# Reading a nanobody interface on a Nereida HPt domain, variant by variant

A glutamate stands out on this helical site, a negative charge bordering a patch of isoleucine, valine and phenylalanine side chains. The target was an HPt domain-containing protein from Nereida, and the binder was a 113-residue nanobody. Every structure and affinity change here was computed, and none was measured.

Target sequence: MIDWAQVRALQSDVGDEIFDEVVKIFDIETRGLIGALEGSTTDAERSKIAHGIRGSAVNFGMSDVVEAAKQIEQQPENVAHVATLRQAYDSTIDVFLTNLGAKRLNQEFG

Starting nanobody: QVQLVESGGGLVQPGRSLRLSCAASGYLFSIFGKAWYRQAPGKQRELVASINQVDITDYADSVKGRFTISRDNGKNTVYLQMNSLKPEDTAVYYCNVGDLSYWGQGTQVTVSS

Computed backbone of the complex, before any changes:
Amino acid sequence: MIDWAQVRALQSDVGDEIFDEVVKIFDIETRGLIGALEGSTTDAERSKIAHGIRGSAVNFGMSDVVEAAKQIEQQPENVAHVATLRQAYDSTIDVFLTNLGAKRLNQEFG
Amino acid sequence: QVQLVESGGGLVQPGRSLRLSCAASGYLFSIFGKAWYRQAPGKQRELVASINQVDITDYADSVKGRFTISRDNGKNTVYLQMNSLKPEDTAVYYCNVGDLSYWGQGTQVTVSS
Repeated sequence: MIDWAQVRALQSDVGDEIFDEVVKIFDIETRGLIGALEGSTTDAERSKIAHGIRGSAVNFGMSDVVEAAKQIEQQPENVAHVATLRQAYDSTIDVFLTNLGAKRLNQEFG
Repeated sequence: QVQLVESGGGLVQPGRSLRLSCAASGYLFSIFGKAWYRQAPGKQRELVASINQVDITDYADSVKGRFTISRDNGKNTVYLQMNSLKPEDTAVYYCNVGDLSYWGQGTQVTVSS
């Protein structure tokens, strides 16, 4: 689920001109962290990476990604949670980008 | 709007130390990695040090062992501790968040005998 009030606050804070760059970089970095998480070999490493993902996802209003990352932090030994996070992110980023296009149109009419 | 404010530069003798600070506004500090870049006159801007969201750091070879990047989430601030300064460290230093295309005015560091 996406907290669009949080997304709008972020957009207002960074400004419309760089917001697309901010979103693009977030996606690249988050996919990189998920890849590192999938390749991780220790509980400490998994917990640390998941913590970083959770912090970023909070600011983008991605509550399902936040919750999946929290489960890894709480149970880093359970590697099945990593697949859950990947699926949550893949689903959420697709919805986010689709609705972000619709939000731009609404801003122009607002 | 994005706001990055660098401070802590100055004129110092070789071998001395300086600590640079960068205050970041808004949500950017908590989202992305941070970096210090520098640009000497007539040179391209170059990466000096970086720290990502999980506190993994990296350094340019020319500053390894002398410079330390760190952050304070409670103050929305990233630091560069610069020890054993050399004349070749003379430059304007800029902080950056997320490798975004936004840059502040920077802070001048001059190392001169």

Numbering is sequential along each chain, with no antibody scheme applied.

In the starting model, the binder's CDR1 covered much of the site. Tyr27 met target Ala9, Leu10 and Asp13, Ile31 met Leu10, Asn59 and Phe60, and Phe32 lay across Val22, Ile25, Phe26 and that glutamate, Glu29. CDR2 reached target Glu29 and Lys48, while CDR3 sat against Glu21, Val22 and Ile25. This design served as the first lead.

## 1. Positions 54, 98 and 100

Valine 54 to isoleucine, glycine 98 to serine and leucine 100 to phenylalanine left predicted affinity about the same. Ile54 in CDR2 added contact with target Ile49, Ser98 stayed clear of the target, and Phe100 in CDR3 traded target Val22 for Ile18. Binder Lys34 gained a salt bridge to Glu29, but binder Ile31 lost contacts, so gains and losses may have cancelled.

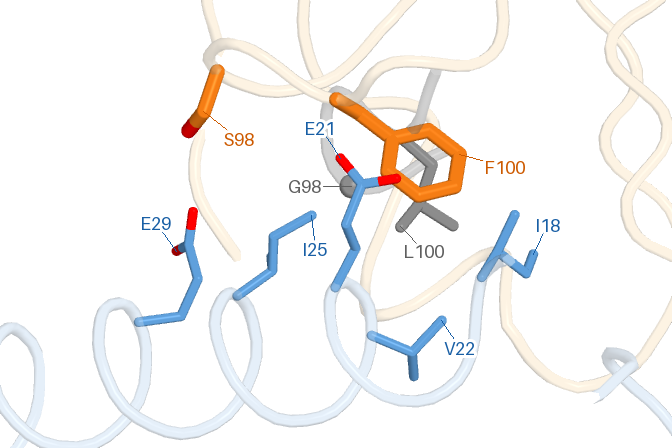
Leucine 100 to phenylalanine and glycine 98 to serine near target Ile18, Glu21, Val22, Ile25 and Glu29, with old side chains gray, new ones orange and target residues blue. Dashes in these pictures mark polar contacts in a single prediction; the text goes by what most predictions agree on, which may be fewer bonds.

## 2. Position 99

Aspartate 99 to glycine, in CDR3, made no real difference to predicted affinity. The aspartate had only grazed target Glu21 and Ile25, so removing its charge probably changed little at the interface.

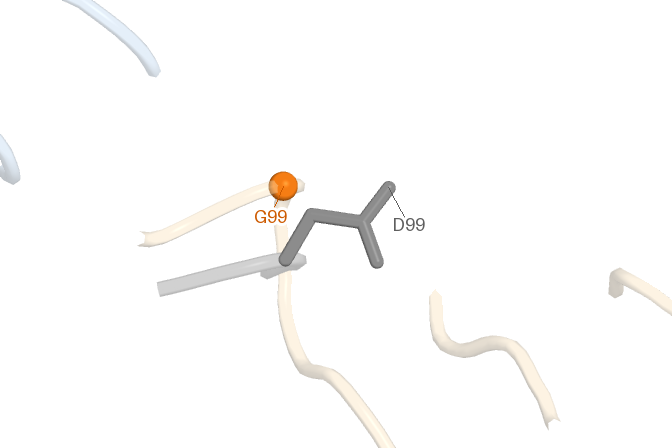
Aspartate 99 to glycine, with no target residue near enough to draw.

## 3. Position 30

With serine 30 to glycine in CDR1, predicted affinity held steady. The hydrogen bond to target Asn59 disappeared, which suggested that it contributed little.

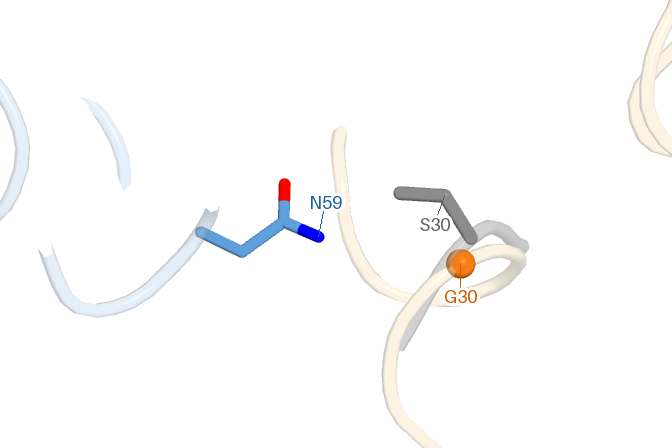
Serine 30 to glycine beside target Asn59.

## 4. Position 33

Glycine 33 to serine increased predicted affinity. Where this CDR1 glycine had merely brushed target Glu29, serine hydrogen-bonded to it through both backbone and side chain. A small hydroxyl is a good partner for a carboxylate, and it apparently outweighed some lost packing at binder Ile31 and Leu100. This variant became the current lead.

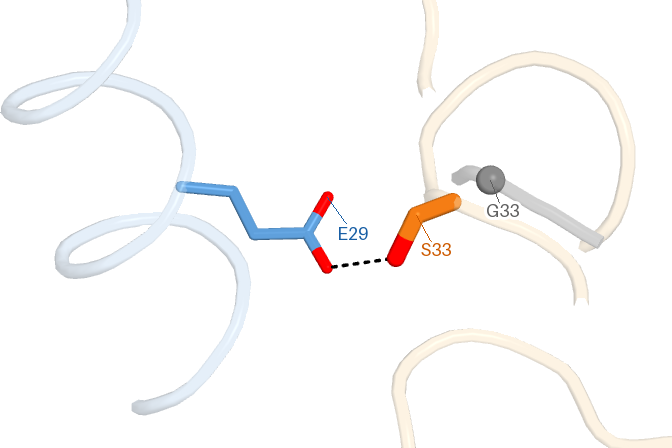
Glycine 33 to serine beside target Glu29.

## 5. Positions 30, 32 and 99

Predicted affinity rose with serine 30 to arginine, phenylalanine 32 to leucine and aspartate 99 to glycine. Arg30 rested against target Asn59, and Gly99 remained peripheral. The smaller Leu32 kept target Ile25 and Phe26 while releasing Val22 and Glu29. Binder Ile31 and Leu100 regained their contacts with target Leu10 and Ile25, respectively, perhaps because the loops seated better. This variant could not apportion credit, and all three substitutions were carried forward.

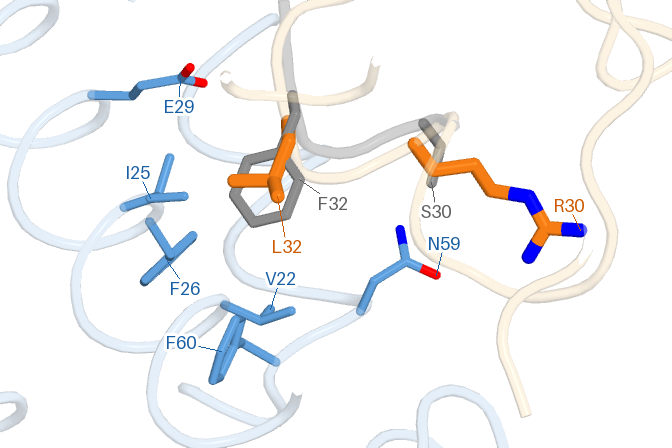
Phenylalanine 32 to leucine and serine 30 to arginine among target Val22, Ile25, Phe26, Glu29, Asn59 and Phe60.

## 6. Position 53

Glutamine 53 to leucine, in CDR2, left predicted affinity essentially unchanged. Glutamine had hydrogen-bonded to target Glu29 and leaned on Leu33, whereas leucine only skimmed Leu33, Gly52 and Ser56. The bond seemed dispensable, possibly because binder Ser33 already engaged Glu29.

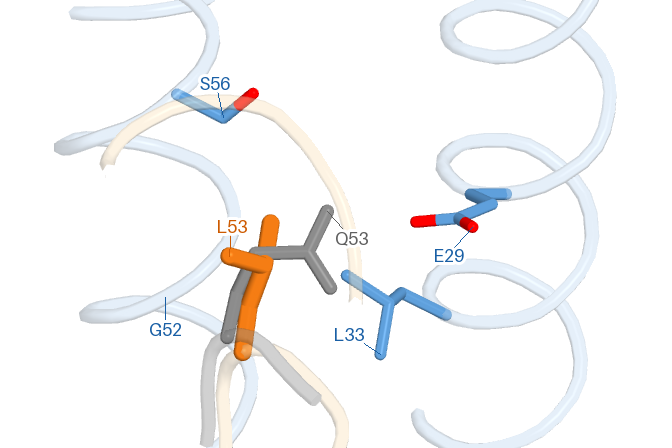
Glutamine 53 to leucine near target Glu29, Leu33, Gly52 and Ser56.

## 7. Positions 28, 30 and 32

Leucine 28 to methionine, arginine 30 to asparagine and leucine 32 to alanine sharply decreased predicted affinity. Met28 still reached target Val22, but Asn30 let go of Asn59, and Ala32 lost the close fit against Ile25 and Phe26. Binder Tyr27 also lost its backbone hydrogen bond to Asp13. An underfilled hydrophobic patch was a plausible cause, although the alanine was not tested alone.

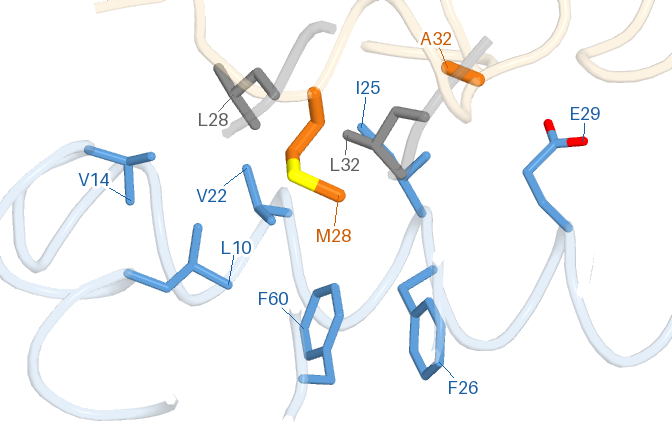
Leucine 32 to alanine and leucine 28 to methionine facing target Leu10, Val14, Val22, Ile25 and Phe26.

## 8. Position 56

Predicted affinity was about level after isoleucine 56 to valine. Neither side chain at this CDR2 position made lasting contact with the target.

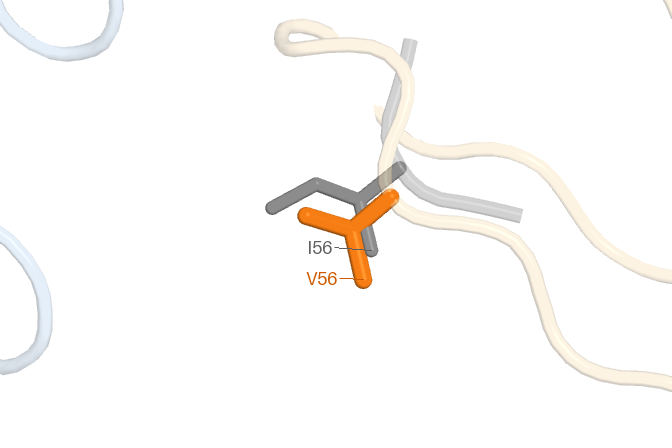
Isoleucine 56 to valine, with no target residue close enough to show.

## 9. Position 33

Serine 33 to methionine gave much lower predicted affinity. The backbone still bonded to target Glu29, but the hydroxyl's bond was gone, as was binder Ile31's backbone bond to target Ser56. A long, nonpolar side chain probably both crowded the loop and offered the carboxylate a poor neighbor.

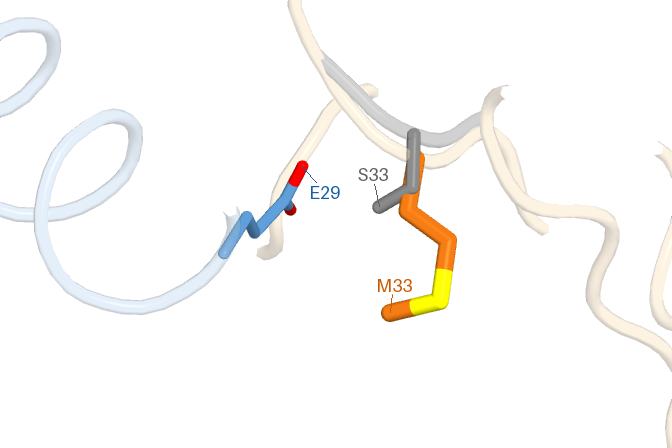
Serine 33 to methionine beside target Glu29.

## 10. Positions 28 and 32

A large drop in predicted affinity followed leucine 28 to arginine and leucine 32 to phenylalanine. Arg28 lost the leucine's contact with target Val22, as might be expected of a charge facing a nonpolar surface. Phe32 touched more of the target, including Phe60, yet binder Tyr27 came away from Ala9 and Asp13. Either substitution could have disturbed CDR1.

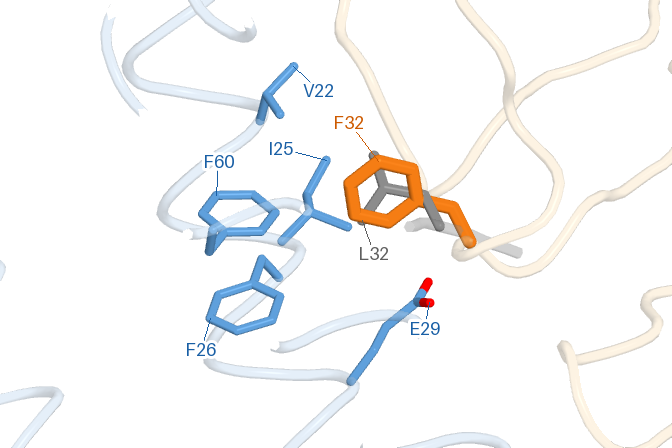
Leucine 32 to phenylalanine among target Val22, Ile25, Phe26, Glu29 and Phe60.

## 11. Position 30

Arginine 30 to threonine had little effect on predicted affinity. A hydrogen bond to target Asn59 replaced the arginine's packing there, suggesting that neither length nor positive charge was required.

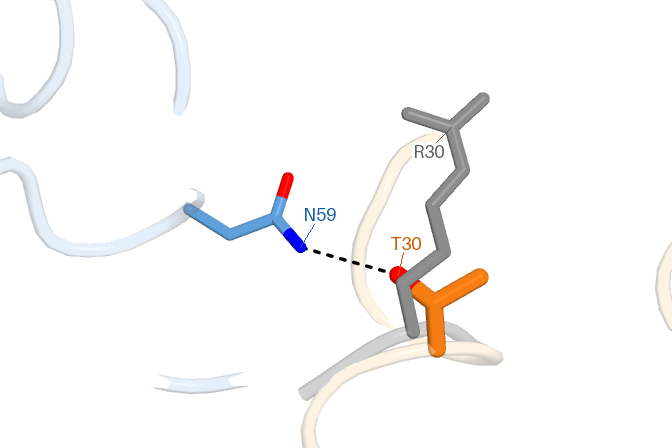
Arginine 30 to threonine beside target Asn59.

## 12. Positions 58 and 99

Aspartate 58 to asparagine with glycine 99 to serine produced no clear shift in predicted affinity. Position 58 in CDR2 stayed off the target, and Ser99 only brushed Glu21. Binder Leu100 lost contact with Ile25 at no apparent cost.

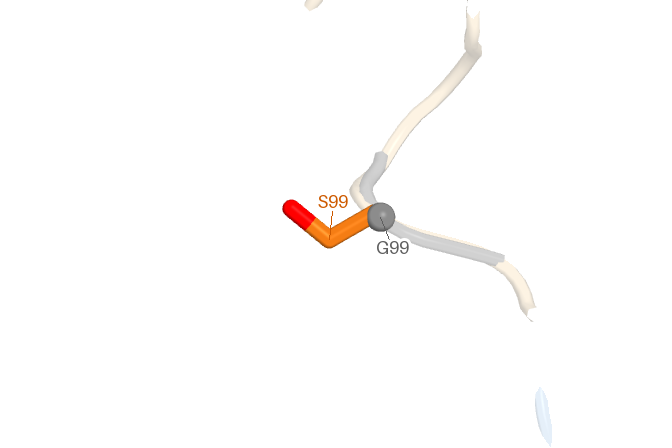
Glycine 99 to serine, with no target residue within drawing range.

## 13. Positions 33, 52 and 100

Predicted affinity fell steeply with serine 33 to lysine, asparagine 52 to aspartate and leucine 100 to asparagine. The complex could not be modelled reliably, so the new contacts were unknown. The variant removed the hydroxyl that bonded to target Glu29, added a CDR2 charge near Leu33, and made polar a leucine that had covered Ile18, Val22 and Ile25. Any of these might have contributed.

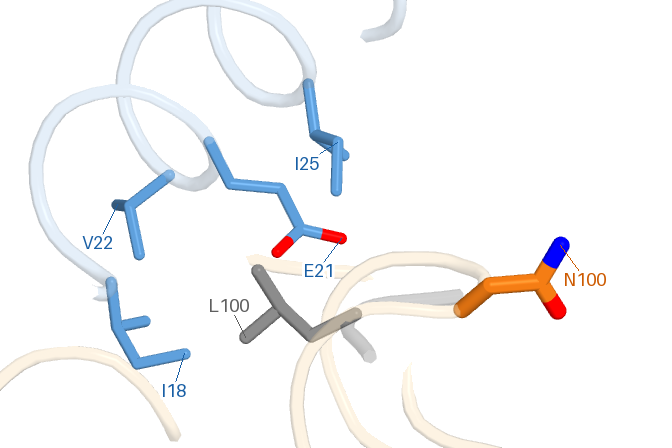
Leucine 100 to asparagine, overlaid on the earlier design's pose, near target Ile18, Glu21, Val22 and Ile25.

## 14. Positions 27 and 33

Tyrosine 27 to asparagine and serine 33 to tyrosine also lowered predicted affinity greatly, leaving no trustworthy binding orientation. The ring that had covered target Ala9, Leu10 and Asp13 was removed, and a bulky one replaced the serine beside Glu29. Both seemed likely to unsettle CDR1, but their effects could not be separated.

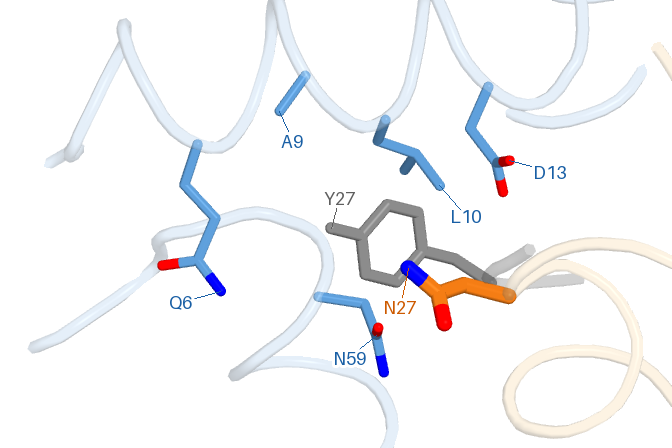
Tyrosine 27 to asparagine near target Gln6, Ala9, Leu10, Asp13 and Asn59.

## 15. Positions 26, 54 and 102

Glycine 26 to glutamate, valine 54 to threonine and tyrosine 102 to arginine kept predicted affinity roughly where it was. Glu26 did not engage the target, and Thr54 retained contact with target Lys48 and Ile49. Arg102 in CDR3 gained a salt bridge to target Glu17 and touched Ile18. Lost backbone bonds from binder positions 54 and 27 may have offset those gains.

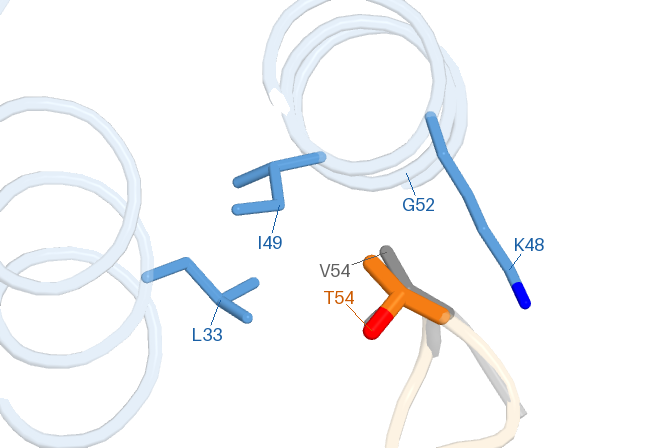
Valine 54 to threonine near target Leu33, Lys48, Ile49 and Gly52.

## 16. Positions 28 and 98

Predicted affinity hardly moved with leucine 28 to phenylalanine and glycine 98 to lysine. Phe28 kept target Val22 and added Val14 and a backbone bond to Asp13, but binder Tyr27 slipped off Ala9 and Leu10. Lys98 formed no salt bridge with nearby Glu29. Position 28 thus seemed to accommodate a larger hydrophobic residue.

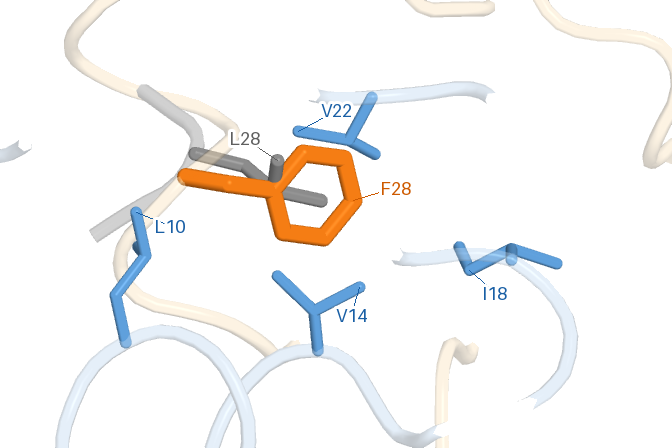
Leucine 28 to phenylalanine among target Leu10, Val14, Ile18 and Val22.

## 17. Position 32

Leucine 32 to phenylalanine, on its own, decreased predicted affinity. The ring added target Val22 and Glu29, but binder Tyr27, Arg30 and Ile31 lost Ala9, Asn59 and Leu10, respectively. Its bulk probably displaced the rest of CDR1. This reversal supported a role for leucine in variant 5, and hinted that Arg28 had deepened the loss in variant 10.

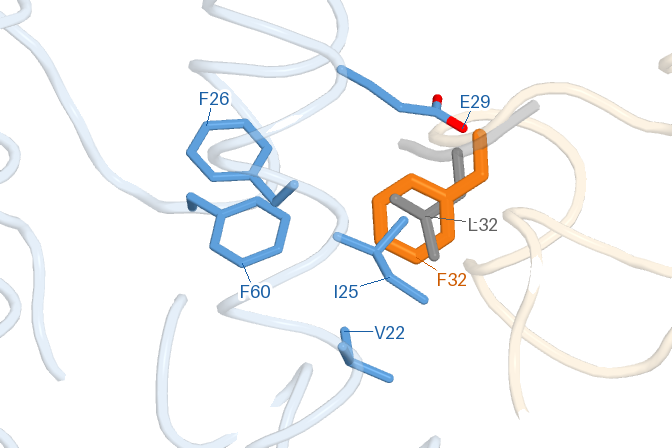
Leucine 32 to phenylalanine against target Val22, Ile25, Phe26, Glu29 and Phe60.

## 18. Positions 53 and 56

Together, glutamine 53 to leucine and isoleucine 56 to valine gave higher predicted affinity. Leu53 gave up the hydrogen bond to target Glu29 and settled against the nonpolar Leu33, while Val56 remained off the target. Each substitution had been neutral alone, and the contacts did not explain the joint gain. The pair entered the current lead.

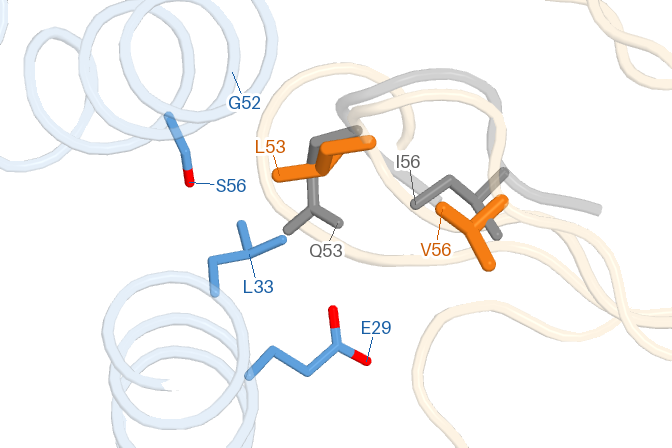
Glutamine 53 to leucine and isoleucine 56 to valine, with target Glu29, Leu33, Gly52 and Ser56.

## 19. Positions 33 and 99

Serine 33 to lysine and glycine 99 to methionine made predicted affinity far lower, and no dependable complex emerged. Lysine might look like a natural partner for target Glu29, but every variant with a large residue at binder position 33 fared poorly, which pointed to limited room. Met99 could also have contributed.

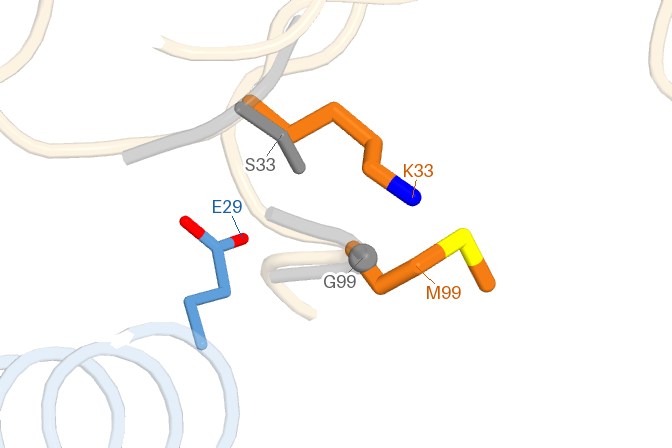
Serine 33 to lysine and glycine 99 to methionine, with target Glu29.

## The resulting design

Variant 18 was the best overall, differing from the start at Arg30, Leu32, Ser33, Leu53, Val56 and Gly99. Its predicted affinity was far higher than the starting nanobody's, though confidence in the modelled interface was only moderate.

Final nanobody: QVQLVESGGGLVQPGRSLRLSCAASGYLFRILSKAWYRQAPGKQRELVASINLVDVTDYADSVKGRFTISRDNGKNTVYLQMNSLKPEDTAVYYCNVGGLSYWGQGTQVTVSS

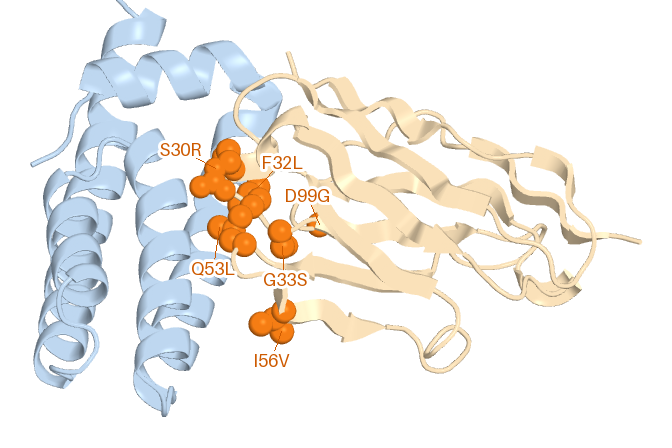
The final complex, with the target pale blue, the binder pale orange and side chains that differ from the start as orange spheres.

## What this target wants

The predictions favored a well-seated CDR1. The clearest preferences were a small hydrogen-bonding serine at binder position 33, facing target Glu29, and a medium hydrophobic leucine at 32, against Ile25 and Phe26. Around these, the best model kept Tyr27 on target Leu10 and Asp13, a hydrophobic residue at 28 on Val14 and Val22, and Ile31 on Leu10, Asn59 and Phe60.

In CDR3, binder Leu100 covered target Val22 and Ile25 while Ser101 hydrogen-bonded to Glu21. In CDR2, Leu53 and Val54 covered target Leu33, with Leu53 helping only alongside Val56. Binder position 30 was tolerant, as was 99 among the small residues tried.

The predictions argued against bulk at binder position 33 and phenylalanine at 32. Less certainly, since these came only in combinations, they disfavored alanine at 32, arginine at 28, and asparagine at 27 or 100. Extra contacts from one side chain tended not to pay when its neighbors lost theirs.